Nanobody designs against a putative sterol carrier protein

The target is a putative sterol carrier protein from Cytophagales.

Target sequence: MSLESFTERVKKVVGTDSGLGKSVKFDLKGEGVVFVDATQVPNVISHEDKEADCTVKISEENANKMIDGDLNLMAAYMTGKVKVNGDMEMAMKVVQLIARRVKEGNI

Starting nanobody, numbered sequentially rather than by an antibody scheme: EVQLVESGGGLVQPGRSLTLSCAASGFTVGNALMGWYRQAPGKQRELVAAIYGDLTKYIDSVRGRFTISRDNAKNSIYLQMNSLRPEDTALYYCARNSIGPDDTGGSFYWGQGTQVTVSS

Here is the predicted structure of the unmutated complex.
Amino acid sequence: MSLESFTERVKKVVGTDSGLGKSVKFDLKGEGVVFVDATQVPNVISHEDKEADCTVKISEENANKMIDGDLNLMAAYMTGKVKVNGDMEMAMKVVQLIARRVKEGNI
Amino acid sequence: EVQLVESGGGLVQPGRSLTLSCAASGFTVGNALMGWYRQAPGKQRELVAAIYGDLTKYIDSVRGRFTISRDNAKNSIYLQMNSLRPEDTALYYCARNSIGPDDTGGSFYWGQGTQVTVSS
Repeated sequence: MSLESFTERVKKVVGTDSGLGKSVKFDLKGEGVVFVDATQVPNVISHEDKEADCTVKISEENANKMIDGDLNLMAAYMTGKVKVNGDMEMAMKVVQLIARRVKEGNI
Repeated sequence: EVQLVESGGGLVQPGRSLTLSCAASGFTVGNALMGWYRQAPGKQRELVAAIYGDLTKYIDSVRGRFTISRDNAKNSIYLQMNSLRPEDTALYYCARNSIGPDDTGGSFYWGQGTQVTVSS
């Protein structure tokens, strides 16, 4: 249920071309993954659990808060609610993308 | 214009201490997630320590030996490095990782780095 719901929200955040240019994987801690391949246009979203340029480990609850705009991402990172492996500059671009989409009211 | 200027690196013997400084301009360090990163030859750049508001974060290999701090009046962050080891040898970078929720930039800004060499 929640993997599918989160996936649809990620599709809205990403759009046709997120501008990320690399791959990012959202690891929902045993609830599955959402893999965004932004090396292609249109960007491809799947549930394939493979290595990405940036992996974001986050609970489903916090993932939904993140997309709702209800999670302070910097504080969450500092306290371990969000864990990031790989390309830290990519992680910051994801933060920017989410913030922009929330501001636009698209999610 | 955002600038980050690191200083305080040098050649020191194992077990000694150094304090790195990073002077920032073009933004307020107190509003940002700031960090120290390091890159040893042939290795990827890795986080060492981060500070955001009153929260601090360290990698395991430096916890208890390194302390990150911020001086808002000087718009600067510092890294106190105690009990230095040869494996701490690296180019140390000050970085701005993000500015609060209203920042549409979200970009890293890096300084030029300051070299720390720990050798007997």

All structures and effects on binding are computed, not measured, and reflect how a prediction model judges the interface.

Step 1. p.Leu55Val/p.Thr104Pro is predicted to weaken binding relative to the starting nanobody. In CDR2, Leu55 lies against the target's Ala75, Met78 and Thr79, while Thr104 in CDR3 has no stable contact. Valine has less reach than leucine, and proline restricts the backbone, but the variant cannot be placed reliably on the target, so the cause is unclear. The starting nanobody remains the working design.

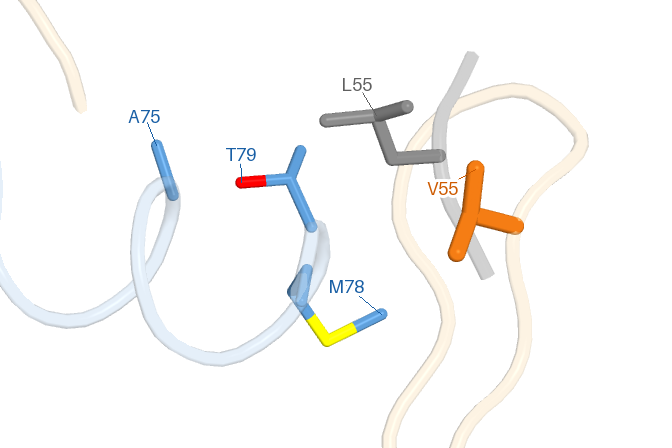
The p.Leu55Val swap beside target Ala75, Met78 and Thr79, with the old side chain gray, the new one orange and target residues blue. The close-ups each come from a single predicted structure, whose polar contacts are dashed; only those that persist from model to model count as bonds in the text.

Step 2. p.Thr104Ile/p.Gly106Leu leaves predicted affinity about the same. Ile104, like the threonine, finds no lasting partner. Gly106 grazes the target's Met92 and Gln96, and Leu106 only brushes Gln96, so the added hydrophobic bulk appears to go unused. Neither swap is kept.

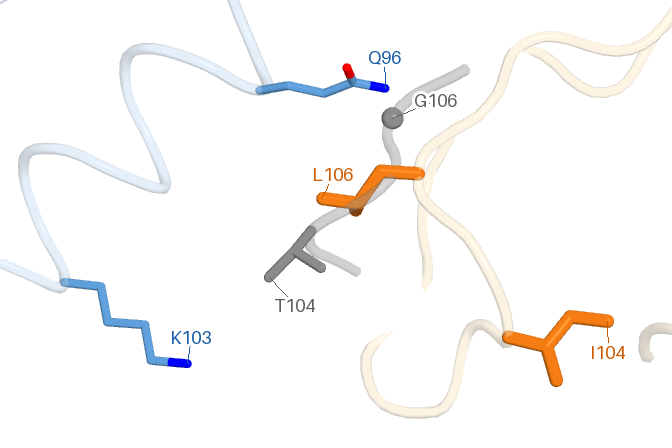
The p.Thr104Ile/p.Gly106Leu swaps with target Gln96 and Lys103.

Step 3. p.Leu33Phe/p.Gly106Val is expected to enhance affinity. In CDR1, Phe33 keeps leucine's contacts with the target's Met74 and Met78 and also reaches Tyr77 and Met92, plausibly because a broad aromatic ring suits flexible methionines and a neighboring tyrosine. Val106 settles against target Gln96. Framework Leu47 gains the target's Tyr77 and Met88, while binder Leu55 lets go of Thr79. Either swap could supply the gain, and both enter the working design.

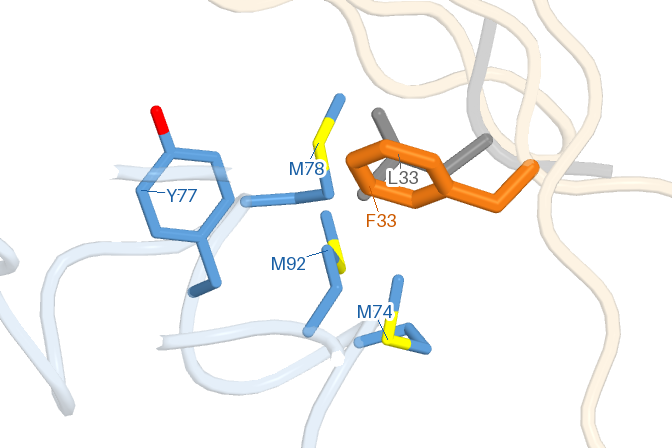
The p.Leu33Phe swap among target Met74, Tyr77, Met78 and Met92.

Step 4. p.Tyr52Ala/p.Asp103Pro is disfavored by the calculation. Tyr52 in CDR2 covers the target's Met74, Ala75 and Met78, whereas alanine reaches only Met78. Pro103 rests on target Asn72, replacing aspartate's faint contact with target Lys103. The nanobody shifts: despite some new contacts, its Phe33 loses Tyr77 and Met92, and its Leu47 loses Met88. This disturbed hydrophobic packing may explain the result, and the pair is dropped.

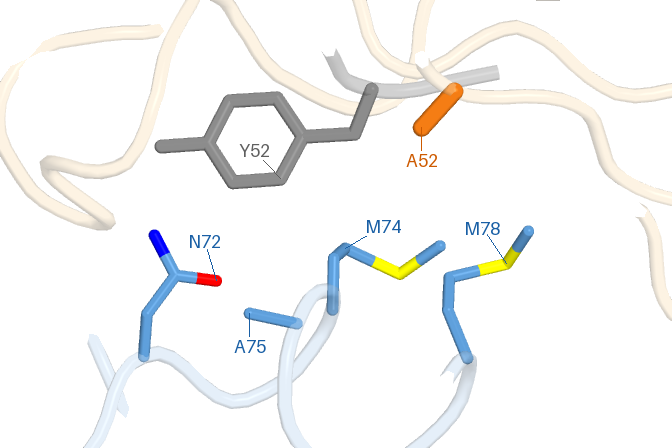
The p.Tyr52Ala swap with target Asn72, Met74, Ala75 and Met78.

Step 5. p.Tyr52Leu/p.Asp103Asn is predicted to strengthen binding. Leu52 contacts only Met78 of the target. Asn103, where aspartate hardly engaged, hydrogen-bonds to the target backbone at Met66, Leu71 and Leu73 and sits against Asn72 and Val95. Its amide can donate hydrogen bonds, which a charged aspartate cannot, and this probably helps seat CDR3. Nearby, binder Ile99 meets target Leu73, the Gly100 backbone bonds to target Asn72, and Thr104 meets target Ala99, although Phe33 and Trp110 lose the target's Met92 and Glu89, respectively. Neither swap is tested alone, and both are carried forward.

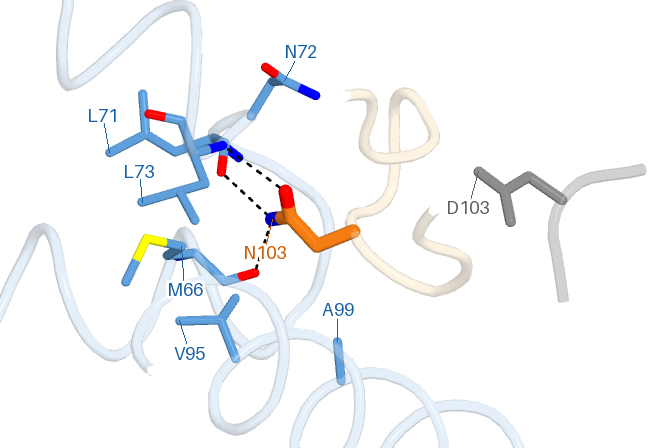
The p.Asp103Asn swap with target Met66, Leu71, Asn72, Leu73, Val95 and Ala99, the old binder overlaid on the new pose.

Step 6. With p.Ile99Val/p.Asp102Gly, expected affinity is essentially unchanged. Val99 keeps the target's Leu73 and adds Met74. Gly102 gives up aspartate's salt bridge to target Lys103, and the bond from binder Gly100 to target Asn72 also goes. Added packing may offset the lost polar contacts, or those contacts may matter little. The working design stays as it is.

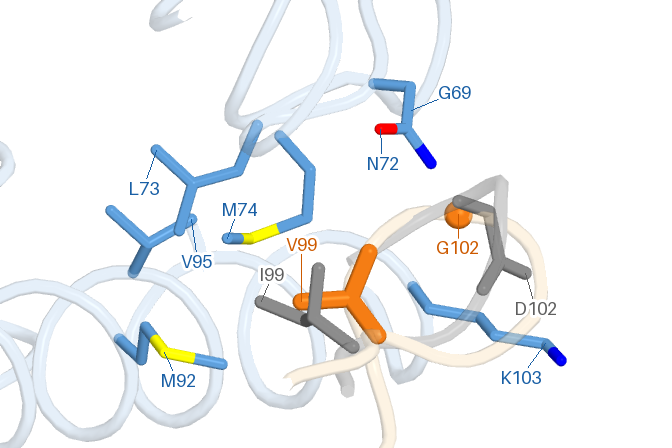
The p.Ile99Val/p.Asp102Gly swaps with target residues including Gly69, Leu73, Met74 and Lys103.

Step 7. p.Ile99Val/p.Thr104Glu is expected to reduce affinity. Here Val99 trades the target's Leu73 for Met74. Thr104 lies against target Ala99 and Arg100, but glutamate keeps only Ala99 and forms no salt bridge despite the basic residues nearby. Binder Asn103 also loses Asn72, and binder Phe108 loses Lys93. The longer, charged side chain may unsettle the loop, though its effect is not isolated. Both swaps are set aside.

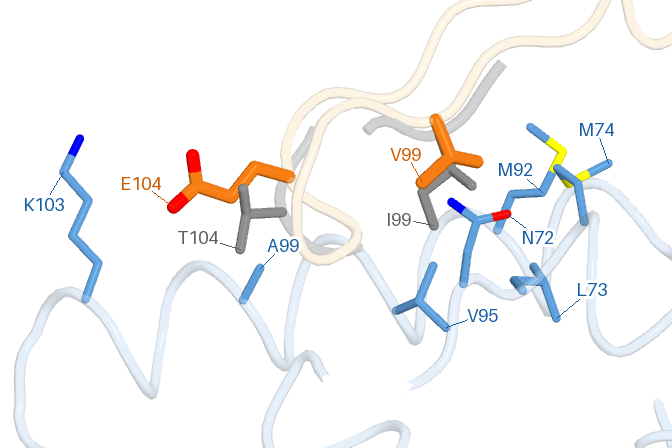
The p.Ile99Val/p.Thr104Glu swaps with target residues including Leu73, Met74, Ala99 and Lys103.

Step 8. p.Phe33Val/p.Ile99Phe is predicted to weaken binding greatly. Val33 retains the target's Met74 but no longer reaches Tyr77 or Met78. Phe99 keeps target Leu73 and adds Met92, while binder Asn103 and Phe108 again lose Asn72 and Lys93. A ring added in CDR3 seems unable to replace the one removed from CDR1, and it may itself strain the loop. Neither swap is retained.

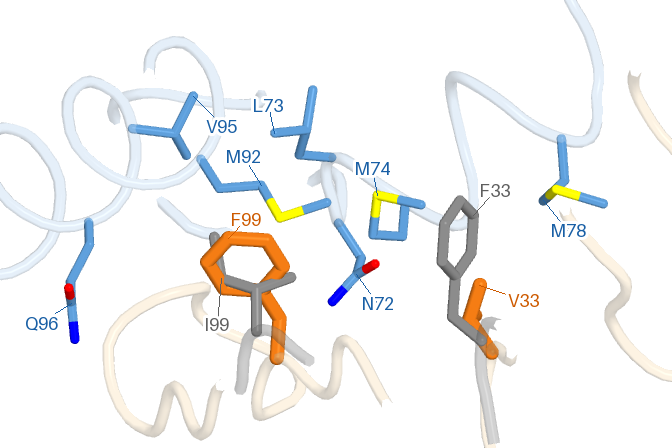
The p.Phe33Val/p.Ile99Phe swaps with target residues including Leu73, Met74, Met78 and Met92.

Step 9. For p.Asn103Phe/p.Val106His, the expected result is sharply reduced affinity. The phenylalanine side chain cannot make asparagine's hydrogen bonds to the target backbone, and lies instead along the target's Ala99, Arg100 and Lys103. His106 merely skims target Gln96, where valine packs against both Met92 and Gln96. Binder Ile99 and Gly100 lose their hold on Leu73 and Asn72, suggesting that CDR3 is less well anchored. The pair is discarded.

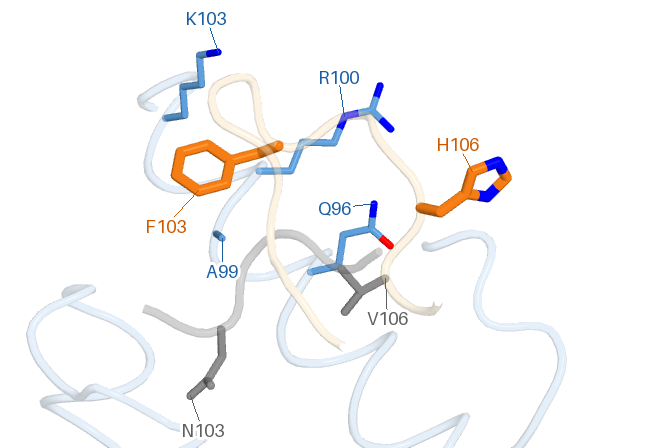
The p.Asn103Phe/p.Val106His swaps with target Gln96, Ala99, Arg100 and Lys103, the old binder overlaid on the new pose.

Step 10. p.Leu55Trp/p.Phe108Arg is strongly disfavored by the calculation. In the working design, Leu55 touches target Met78, and Phe108 lies across the target's Glu89, Met92 and Lys93. Tryptophan may be too bulky, and arginine would replace an aromatic face with a positive charge near Lys93. Both ideas are conjecture, since the variant has no dependable modelled placement. The working design is unchanged.

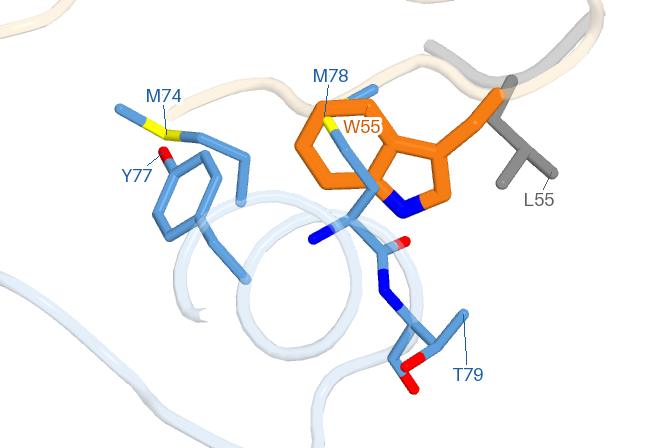
The p.Leu55Trp swap with target Met74, Tyr77, Met78 and Thr79, the variant overlaid on the earlier design's pose.

Step 11. p.Asp102Asn/p.Asn103Gly is expected to hurt binding. Neutral Asn102 loses the salt bridge to target Lys103. Gly103 has no side chain to bond with the target backbone and makes only glancing contact with Val95, Gln96 and Ala99. Binder Thr104 also comes away from target Ala99 and Arg100. Lost polar contacts and a more flexible loop could both contribute, and neither swap is kept.

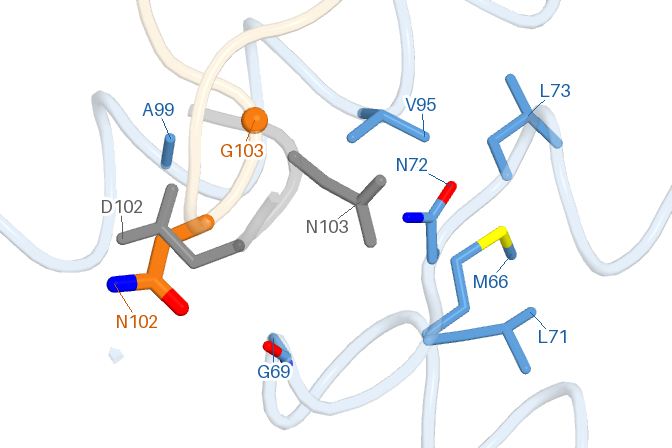
The p.Asp102Asn/p.Asn103Gly swaps with target residues including Met66, Gly69, Leu71, Leu73 and Ala99.

Step 12. With p.Phe33Gly/p.Asn103Ser, binding is predicted to weaken substantially. Neither new residue holds a stable contact. Glycine removes the ring that covers the target's Met74, Tyr77 and Met78, and serine, though polar, may be too short to bridge the target backbone as asparagine does. The nanobody shifts, and its Asp102 loses the salt bridge to target Lys103. The cost cannot be divided between the swaps, and both are dropped.

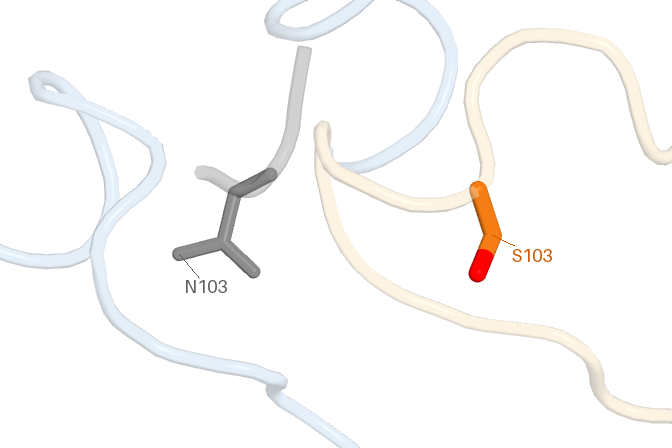
The p.Asn103Ser swap, with the old binder overlaid on the new pose and no target residue near enough to draw.

Step 13. p.Ser98Met/p.Asn103Tyr is expected to reduce affinity. Met98, like serine, makes only marginal contact. Tyr103 keeps hydrogen bonds to the target backbone at Met66 and Leu71 and packs broadly, including against Val95, Ile98 and Ala99 of the target. However, its bond to Leu73 is missing, as are those from binder Gly100 to Asn72 and from binder Asp102 to Lys103. Extra packing apparently does not make up for the disturbed polar network. The pair is not adopted.

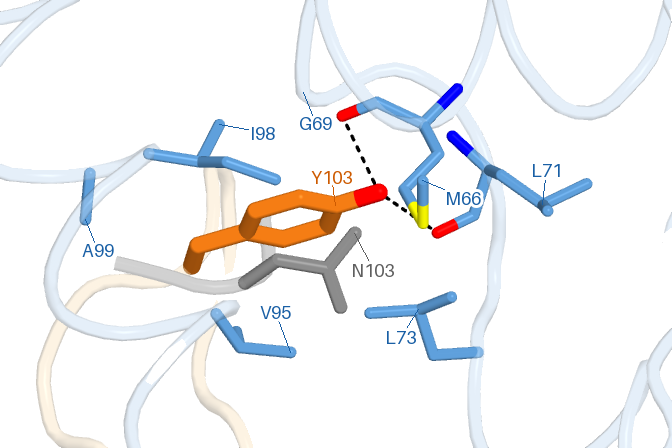
The p.Asn103Tyr swap among target Met66, Gly69, Leu71, Leu73, Val95, Ile98 and Ala99.

Step 14. p.Ser98Arg/p.Asn103Thr is heavily disfavored by the calculation. Arg98 finds no steady partner, where serine grazes target Met92. Thr103 loses the bonds to the target backbone and only brushes target Lys103, while binder Ile99, Gly100 and Asp102 part from Leu73, Asn72 and Lys103, respectively. A short hydroxyl side chain again looks like a poor substitute for the amide, though arginine may add its own penalty. Neither swap goes forward.

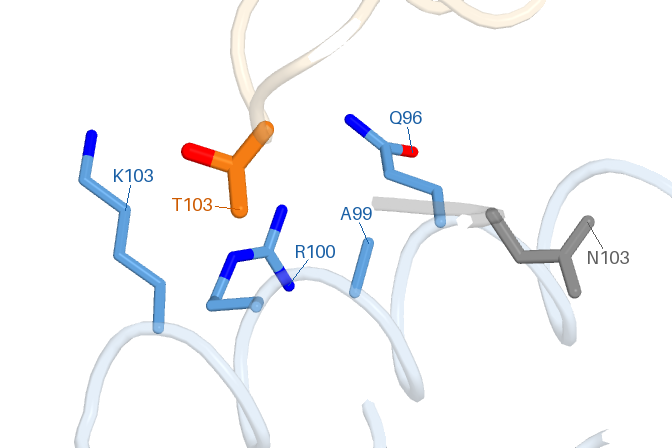
The p.Asn103Thr swap with target Gln96, Ala99, Arg100 and Lys103, the old binder overlaid on the new pose.

Step 15. p.Leu52Tyr/p.Asn103Gly is predicted to weaken binding. The restored Tyr52 regains the target's Met74 and Ala75 alongside Met78. Gly103 again forfeits the hydrogen bonds to the target backbone, and neighboring CDR3 residues lose target Asn72, Leu73 and Arg100. Wider CDR2 coverage does not appear to compensate for a looser CDR3, and the working design keeps Leu52 and Asn103.

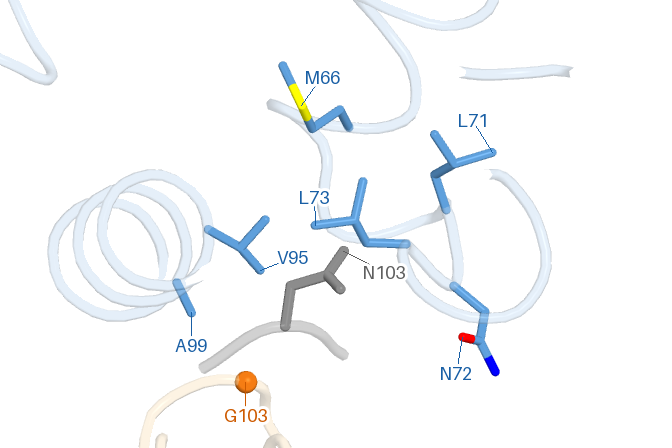
The p.Asn103Gly swap with target Met66, Leu71, Asn72, Leu73, Val95 and Ala99.

Step 16. p.Ala50Leu/p.Asp102His is expected to hurt binding considerably. In CDR2, Leu50 adds the target's Tyr77 to alanine's contact with Met78, but binder Phe33 loses Tyr77, which suggests competition for the same space. His102 exchanges the salt bridge with target Lys103 for a hydrogen bond to the backbone of target Gly69. Binder Gly100 and Asn103 both lose Asn72. Either swap could be responsible, and both are left behind.

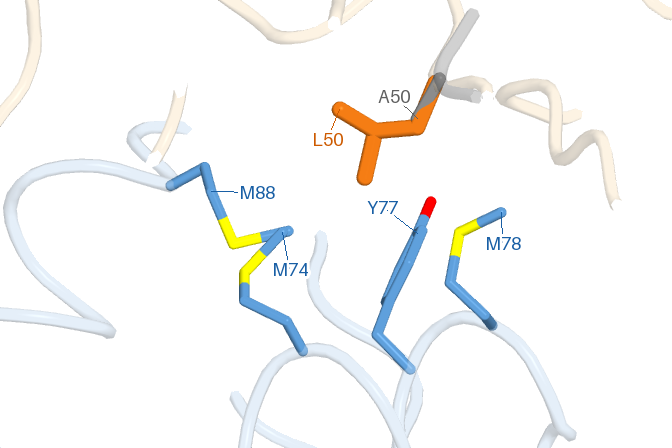
The p.Ala50Leu swap beside target Met74, Tyr77, Met78 and Met88.

Step 17. p.Ala32Tyr/p.Ile99Val is favored by the calculation. Val99 meets the target's Leu73, Met74 and Met92, where isoleucine meets only Leu73. Binder Thr104 gains a backbone hydrogen bond to target Gln96 and packs against target Lys103, and framework Trp110 returns to target Glu89. The smaller valine may let CDR3 settle closer, but it brings no net gain with its partners in steps 6 and 7. Tyr32 in CDR1, like alanine, has no stable target contact, so contacts do not explain any part it plays. Both swaps are kept.

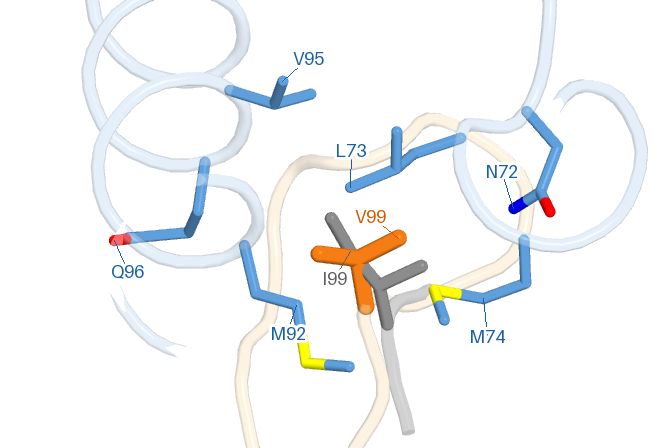
The p.Ile99Val swap with target Asn72, Leu73, Met74, Met92, Val95 and Gln96.

The best design overall carries p.Ala32Tyr/p.Leu33Phe/p.Tyr52Leu/p.Ile99Val/p.Asp103Asn/p.Gly106Val. It is predicted to bind far more strongly than the starting nanobody, and its interface is modelled with confidence.

Final sequence: EVQLVESGGGLVQPGRSLTLSCAASGFTVGNYFMGWYRQAPGKQRELVAAILGDLTKYIDSVRGRFTISRDNAKNSIYLQMNSLRPEDTALYYCARNSVGPDNTGVSFYWGQGTQVTVSS

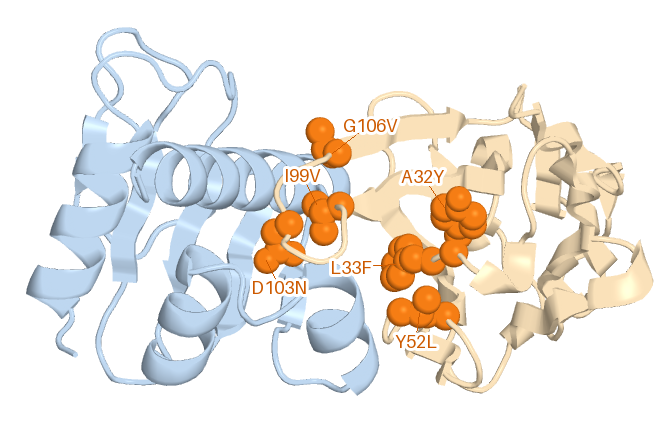
The whole final complex, with the target pale blue, the binder pale orange and side chains that differ from the start as orange spheres.

The predictions favor a binder that covers the target's hydrophobic helical patch at Met74, Tyr77 and Met78, although paired swaps make each single-position preference an inference. The preferred arrangement has an aromatic ring at binder position 33, a small alanine at 50 and leucines at 52 and 55, supported by Leu47 and Lys57.

In CDR3, they favor asparagine at 103, whose compact, neutral amide bonds to the target backbone at Met66, Leu71 and Leu73. Around it, a modest aliphatic residue at 99 suits target Leu73, Met74 and Met92, while Thr104, Val106 and aromatic Phe108 follow the target's helical surface from Glu89 to Lys103. Binder Asp102 offers a salt bridge to target Lys103, though one variant loses it at no net predicted cost.

The predictions argue against variants that shrink binder Phe33, replace Asn103 with glycine, serine, threonine or an aromatic residue, enlarge Ala50, resize Leu55, or put a charge at 98, 104 or 108. On this target, added contacts from a larger side chain are not expected to help when they come at the expense of the hydrophobic patch or the hydrogen bonds around Asn103.